# Minibinder substitutions against a PIN domain-containing protein

The target is a PIN domain-containing protein from unclassified Euryarchaeota.

Target sequence: MRAAVDASPLIYLTKIGRLDVLDQYEEILVPPEVLSEIDRGLAAGHPEALEVRRLVEKGRLRVRAARKPRAEWNLDPGEAAVLALARRAKVDEVITDDRAAIGVAKYIGLRPVSVPFLLLRERRAGRLSQRDFEAALRRLLGTGYYLSPELHARLIAAGRE

Starting binder: NYLDEFVTNEEALALLLEMLEAAGMPDAEEELIDYFNDYKRYVTWPLTIRTVRFLFEDFKDYLKEEAEEQ

Computed backbone of the complex, before any changes:
């Protein structure tokens, strides 16, 4: 399975120590605009960029130029680049947490996946225990990632199924 | 591992040009140099030999995509 990834999933997965969930993909593409966003965080004292650089160095993330993002999508540059790259490369999934980017992805026929659902998929595959899945969701909330109490409870219940 | 060794920008470009010649694509030298320079605007840290090899494969795909758009 092949994916294109946005900046926020990389940041959140780094913060919760769960970049390993990306191993469910054979290939992950990242546009340069997303790397620039993450690198600006390093200059501001946020070390997540160092882990992302290591993934690029090891060939786990492949940096690929996005060509001609659509201005009519009205998205931030990184999100527009992810969607343009995802469509051009014909990836299976787009990893993004942004509500507007998710909406555009669905509209143009791409399959969006968010961090909580990557964790749920690892749980349902048996690679993550229910206890560790619930702990990962709590760590995700602790980073400032918003999950409504309703969605959080539904994710926990879905992990038990 | 040799593939995980870091290279300078000059060494990376030299490797890319060697790969271009070995692939029988000498006419694409200027395009490869431009592609590499654009890539290094975003990926400012040193590359490994592994990522240089991926960069060359991505460059070949880029050229195919450009030809298909024409």
């Amino acid at each position: 399975m092949r994916a294109a990834v946005d900046a926020s999933p990389l940041i959140y997965l780094t913060k919760i120590g769960r970049l390993d969930v990306l191993d469910q993909y054979e290939e992950i593409l990242v546009p340069p605009e997303v790397l620039s966003e993450i690198d600006r965080g390093l200059a501001a004292g946020h070390p997540e960029a160092l882990e992302v650089r290591r993934l690029v160095e090891k060939g786990r993330l492949r940096v690929r130029a996005a060509r001609k993002p659509r201005a009519e999508w009205n998205l931030d540059p990184g999100e527009a680049a992810v969607l343009a790259l995802a469509r051009r490369a014909k990836v299976d999934e787009v990893i993004t947490d942004d509500r507007a980017a998710i909406g555009v992805a669905k509209y143009i026929g791409l399959r969006p996946v968010s961090v909580p659902f990557l964790l749920l998929r690892e749980r349902r595959a048996g690679r993550l225990s229910q206890r560790d899945f619930e702990a990962a969701l709590r760590r995700l909330l602790g980073t400032g990632y918003y999950l409504s109490p309703e969605l959080h409870a539904r994710l926990i219940a879905a992990g038990r199924e | 591992n040799y593939l995980d060794e870091f290279v300078t920008n000059e060494e990376a470009l030299a490797l890319l040009l060697e790969m271009l010649e070995a692939a029988g694509m000498p006419d694409a030298e200027e395009e490869l140099i431009d592609y590499f320079n654009d890539y290094k605007r975003y990926v400012t840290w040193p590359l490994t030999i592994r990522t240089v090899r991926f960069l060359f494969e991505d460059f070949k795909d880029y050229l195919k995509e450009e030809a298909e758009e024409q």

All structures and outcomes here are computed predictions, and none has been tested by experiment.

Mutant 1. Y42M replaced a tyrosine in the binder's second helix that rested against target P32. It came out behind the starting design in the prediction. The mutant could not be placed reliably on the target, so the reason is uncertain, but flexible methionine may cover a proline less well than a flat ring does.

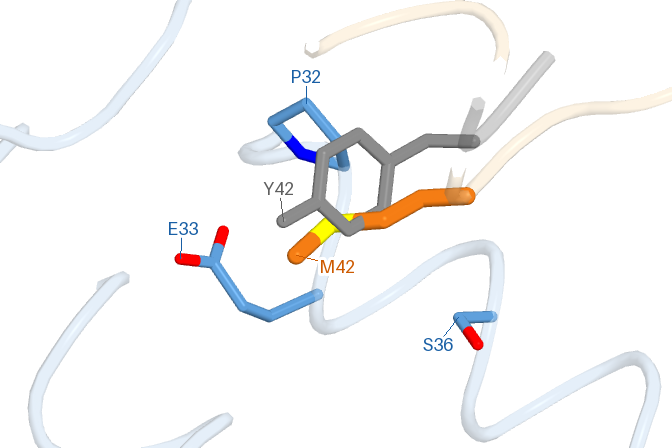
Y42M near target P32, E33 and S36, with the old side chain gray, the new one orange and target residues blue. Only one of the repeated predictions is pictured each time, with dashes for its possible hydrogen bonds; only those that persist from model to model count as bonds in the text.

Mutant 2. F54Y added a hydroxyl to a ring in the binder's third helix that lay against target G59 and R62. Predicted stability was essentially unchanged, and the starting design remained the incumbent. Tyrosine kept both contacts, and its hydroxyl found no evident partner.

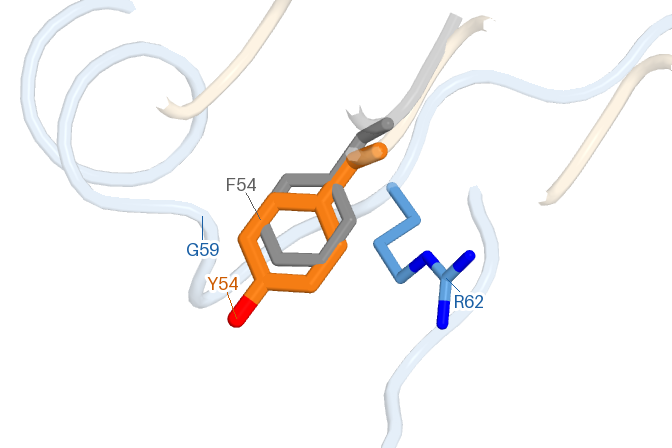
F54Y beside target G59 and R62.

Mutant 3. Y62K exchanged a third-helix tyrosine that leaned on target R67 for lysine. This was predicted to destabilize the complex severely. No dependable binding arrangement emerged, though a positive charge plausibly fits poorly among the target's arginines.

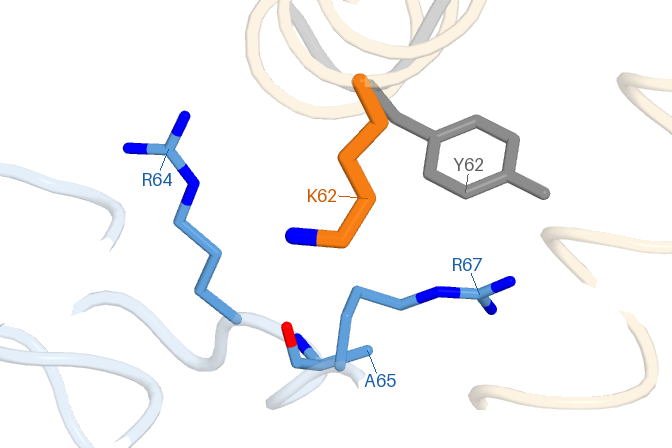
Y62K laid onto the earlier design's pose, with target R64, A65 and R67.

Mutant 4. D38Y put tyrosine in place of a second-helix aspartate with no consistent target contact. The mutant came out far ahead in the prediction and became the incumbent. The new ring met target P32 and A65, and the tyrosine hydrogen-bonded to target E33, an acid that aspartate would tend to repel. Binder Y35 now reached target A65, hydrogen-bonding to its backbone, and binder Y42 reached target E33. Anchoring this helix apparently outweighed the loss of binder F6 and R50 contacts with target E57 and K58.

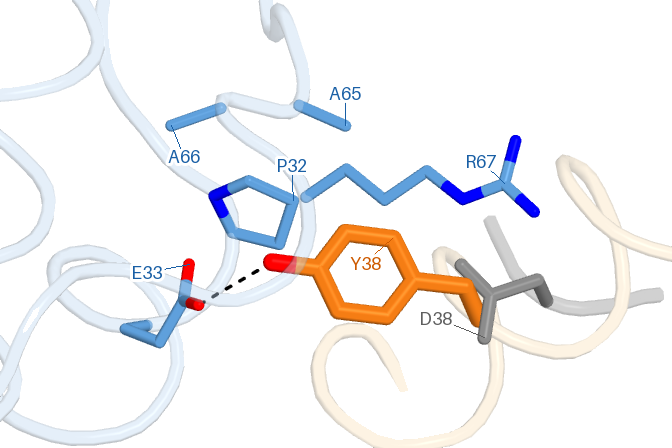
D38Y with target P32, E33, A65, A66 and R67.

Mutant 5. N37K changed the neighboring binder asparagine, which had no lasting contact with the target. The prediction put it level with the incumbent, and it was not kept. Lysine also stayed clear of the interface. Binder Y62 lost touch with target A65 and R67, at no apparent cost.

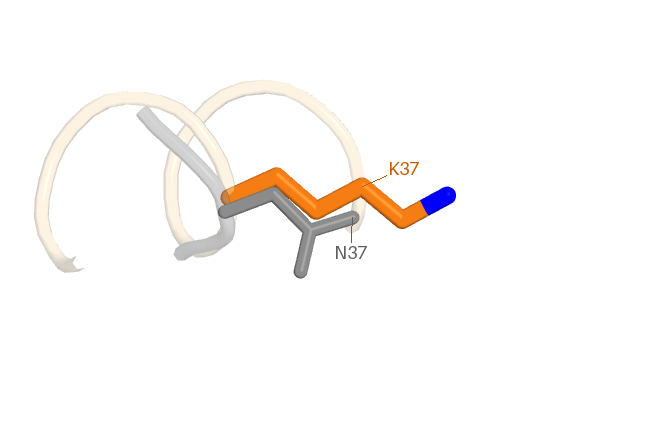
N37K, with no target residue close enough to be drawn.

Mutant 6. Y38E substituted glutamate for the binder tyrosine that engaged target P32, E33 and A65. Predicted stability fell sharply. Glutamate held no target contact, and the contacts that binder Y35 and Y42 had gained with D38Y disappeared. Both acids sampled here fared poorly against tyrosine, probably because they lack a ring and carry the same charge as target E33.

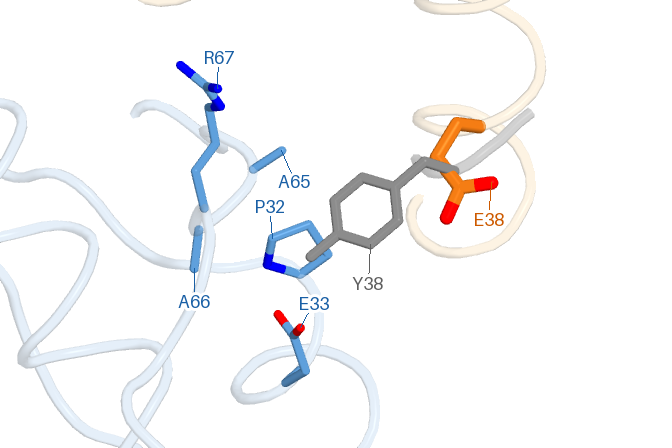
Y38E with target P32, E33, A65, A66 and R67.

Mutant 7. F54Q removed the binder ring that now spanned target K58, G59 and R62. The mutant finished far behind in the prediction. Glutamine only grazed target V56, G59 and R62. Glycine leaves backbone exposed, and a broad nonpolar face likely covers it better than a slim polar chain.

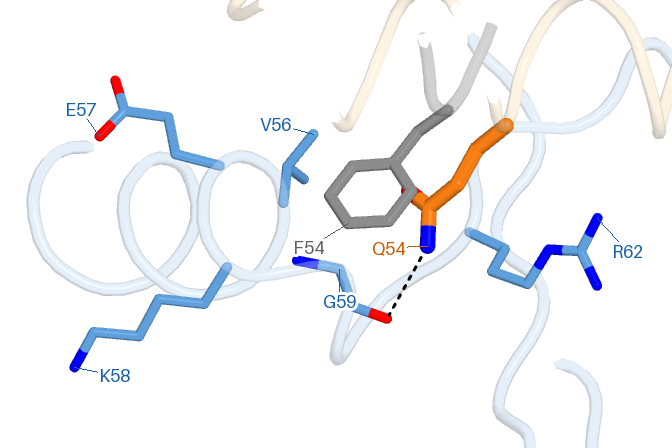
F54Q with target V56, E57, K58, G59 and R62.

Mutant 8. Y35F deleted the hydroxyl of a second-helix tyrosine that touched target A65 and hydrogen-bonded to its backbone. The substitution was predicted to destabilize the complex greatly. Phenylalanine preserved the touch but lost the hydrogen bond, which points to the hydroxyl as an important anchor, although contacts also shifted elsewhere.

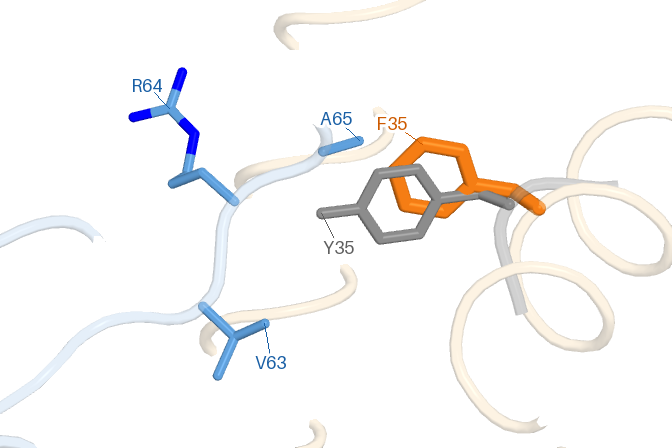
Y35F beside target V63, R64 and A65.

Mutant 9. F54Y was tried again, this time in the D38Y background, where the binder's phenylalanine contacted target K58, G59 and R62. Here it came out behind in the prediction. Tyrosine gave up the K58 contact, and binder Y62 lost a hydrogen bond to target R67. A hydroxyl tolerated earlier may have been harder to accommodate in the adjusted interface.

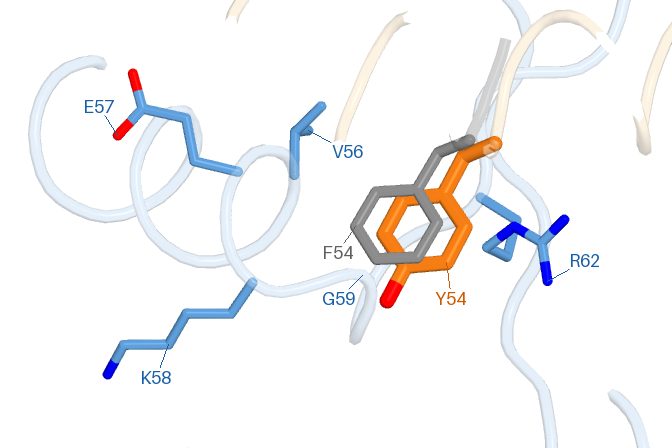
F54Y with target V56, E57, K58, G59 and R62.

Mutant 10. E31R reversed the charge of a second-helix glutamate that did not regularly touch the target. A large predicted destabilization followed. Arginine found no steady partner either, and mixed gains and losses along the binder's third helix offer no clear explanation. Longer-range repulsion from the target's basic residues is one possibility.

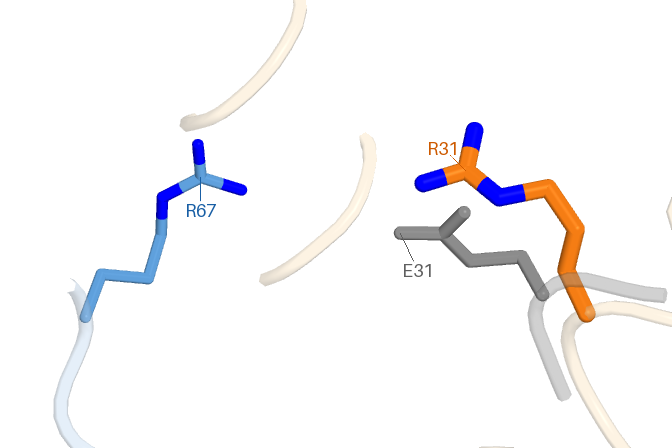
E31R near target R67.

Mutant 11. E69K reversed a charge near the binder's C-terminus, where glutamate formed a salt bridge with target R88. The incumbent stayed ahead in the prediction. Lysine sat close to that same arginine, presumably turning attraction into repulsion.

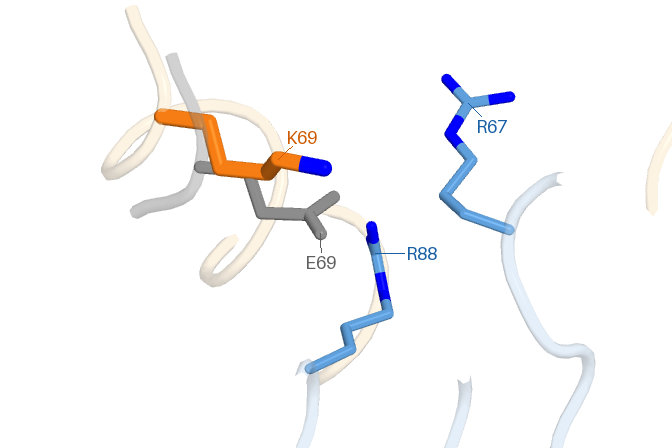
E69K with target R67 and R88.

Mutant 12. Y35L placed leucine where the binder's tyrosine lay on target A65 and bonded to its backbone. The predicted complex was much less stable. Leucine scarcely reached the alanine and could not form the hydrogen bond. Together with Y35F, this suggests that nonpolar bulk cannot stand in for a well-placed hydroxyl.

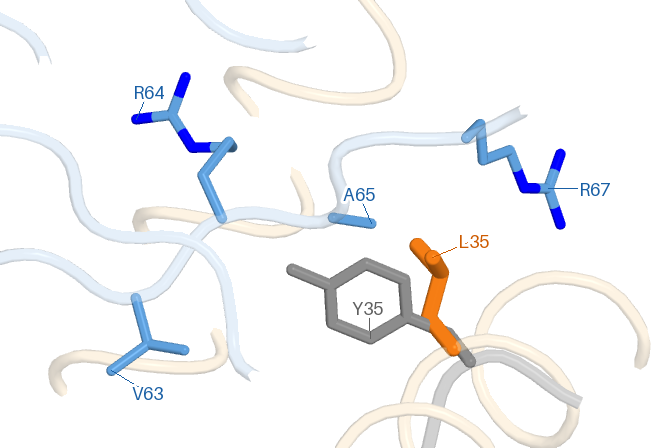
Y35L with target V63, R64, A65 and R67.

Mutant 13. F54E introduced an acid in place of the binder ring covering target K58, G59 and R62. It trailed the incumbent by a wide margin in the prediction. Glutamate merely brushed G59 and R62 and formed no salt bridge despite the basic neighbors. As with glutamine, the missing ring was the likely problem.

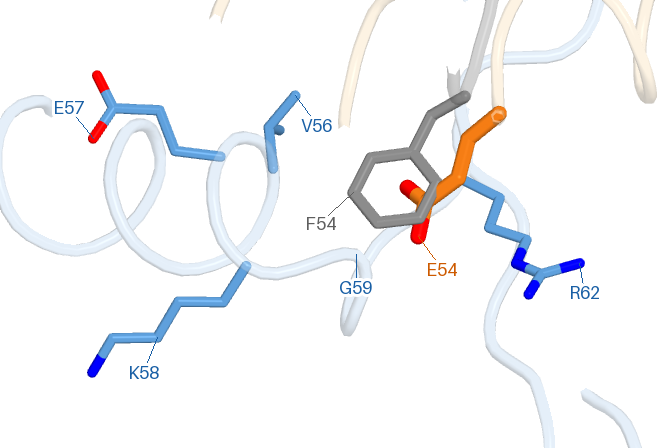
F54E with target V56, E57, K58, G59 and R62.

Mutant 14. E65Q neutralized a third-helix glutamate that formed salt bridges with target R64 and R88 and nestled against R88 and A89. This was predicted to destabilize the complex. Glutamine retained only nonionic contact with R88. Because the side chains are similar in shape, the charge itself probably mattered.

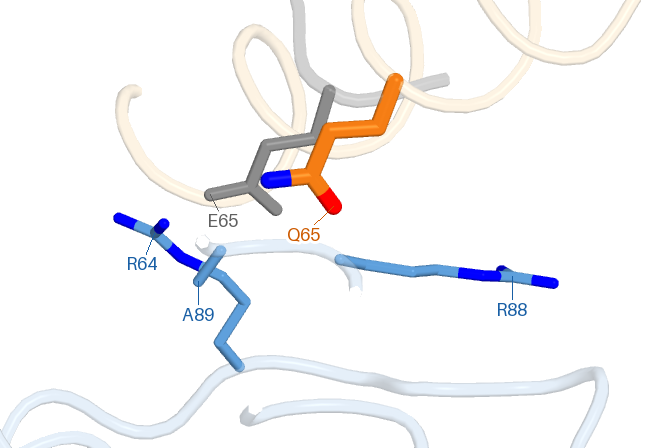
E65Q with target R64, R88 and A89.

Mutant 15. D58W swapped a third-helix aspartate, salt-bridged to target R62 and R64, for tryptophan. The prediction left it far behind. Tryptophan lay against target R62 and V63 without those ionic links, and binder Y35 moved its hydrogen bond from the backbone of target A65 to that of V63. Lost charge pairing and a displaced anchor may both have contributed.

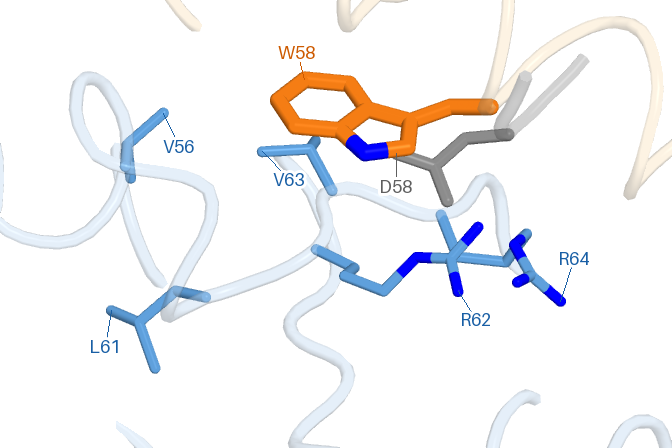
D58W with target V56, L61, R62, V63 and R64.

Mutant 16. Y62W enlarged a binder ring that contacted target A65, R67 and R88, with a hydrogen bond to R67 and a backbone-mediated one to R88. Strong destabilization was predicted. Tryptophan only skimmed these residues and kept neither bond. With lysine also disfavored, the site seems to suit tyrosine's particular shape and polarity.

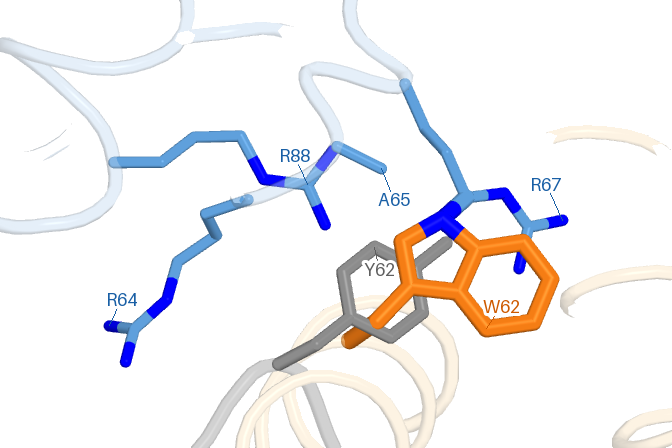
Y62W with target R64, A65, R67 and R88.

Mutant 17. Y39V shortened a second-helix side chain that rested on target V63. The substitution was predicted to stabilize the complex and joined D38Y in the incumbent. Valine contacted target P32 instead, while binder V43 gained contacts with target P32 and L35, and binder T48 with target E57. Removing bulk may have let the helix and following loop settle closer.

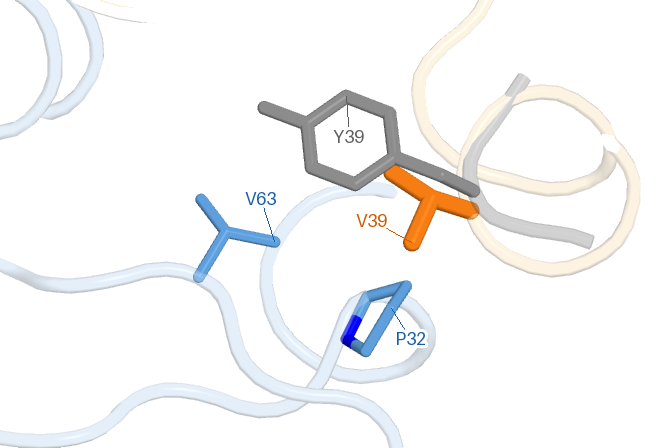
Y39V with target P32 and V63.

Mutant 18. T51L gave a larger, nonpolar side chain to a third-helix position in only marginal contact with target V56 and E57. It fell behind in the prediction and was dropped. Leucine made fuller contact with both, and binder L55 reached target V63. These added contacts do not explain the setback.

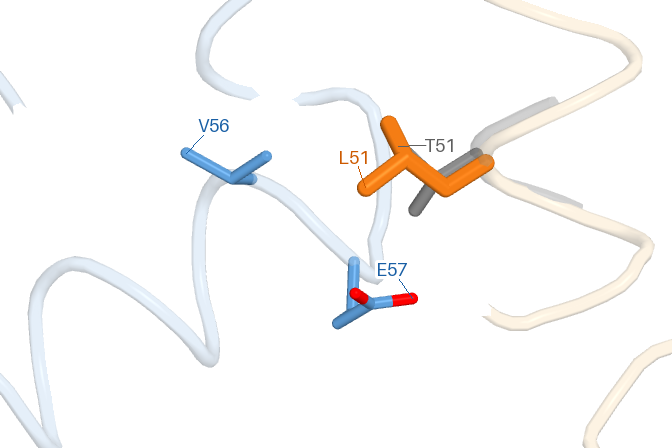
T51L beside target V56 and E57.

The best design carried D38Y+Y39V and came out far ahead of the starting binder, with a confidently predicted interface.

Final binder: NYLDEFVTNEEALALLLEMLEAAGMPDAEEELIDYFNYVKRYVTWPLTIRTVRFLFEDFKDYLKEEAEEQ

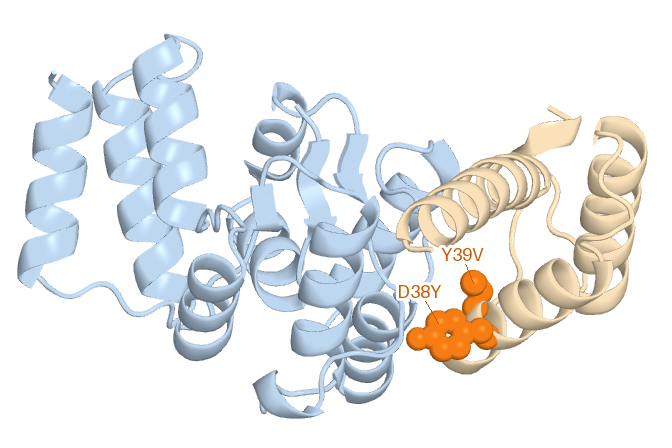
The final complex, with the target pale blue, the binder pale orange and side chains that differ from the start shown as orange spheres.

Against this target, the predictions favored a second helix anchored by tyrosines: binder Y35 hydrogen-bonding to the backbone of target A65, Y38 bonding to target E33, and Y42 covering target P32, E33 and S36. Among them, compact valine at binder position 39 was preferred to another ring. Binder V43, W45 and T48 extended the modelled interface across target L35, D39, R53 and E57, but were never varied.

Along the third helix, the predictions favored phenylalanine at binder position 54 over target G59, tyrosine at 62 beside target R88, and acids at 58, 65 and 69 facing target R62, R64 and R88. Binder D61 also paired with target R64, though it was never substituted and, like D58, lay near the acidic target E27. The predicted liabilities were acids at binder position 38, loss of the hydroxyl at 35, polar replacements at 54, neutralizing or reversing the paired acids, positive charge at 31 or 62, and extra bulk at 51, 58 or 62.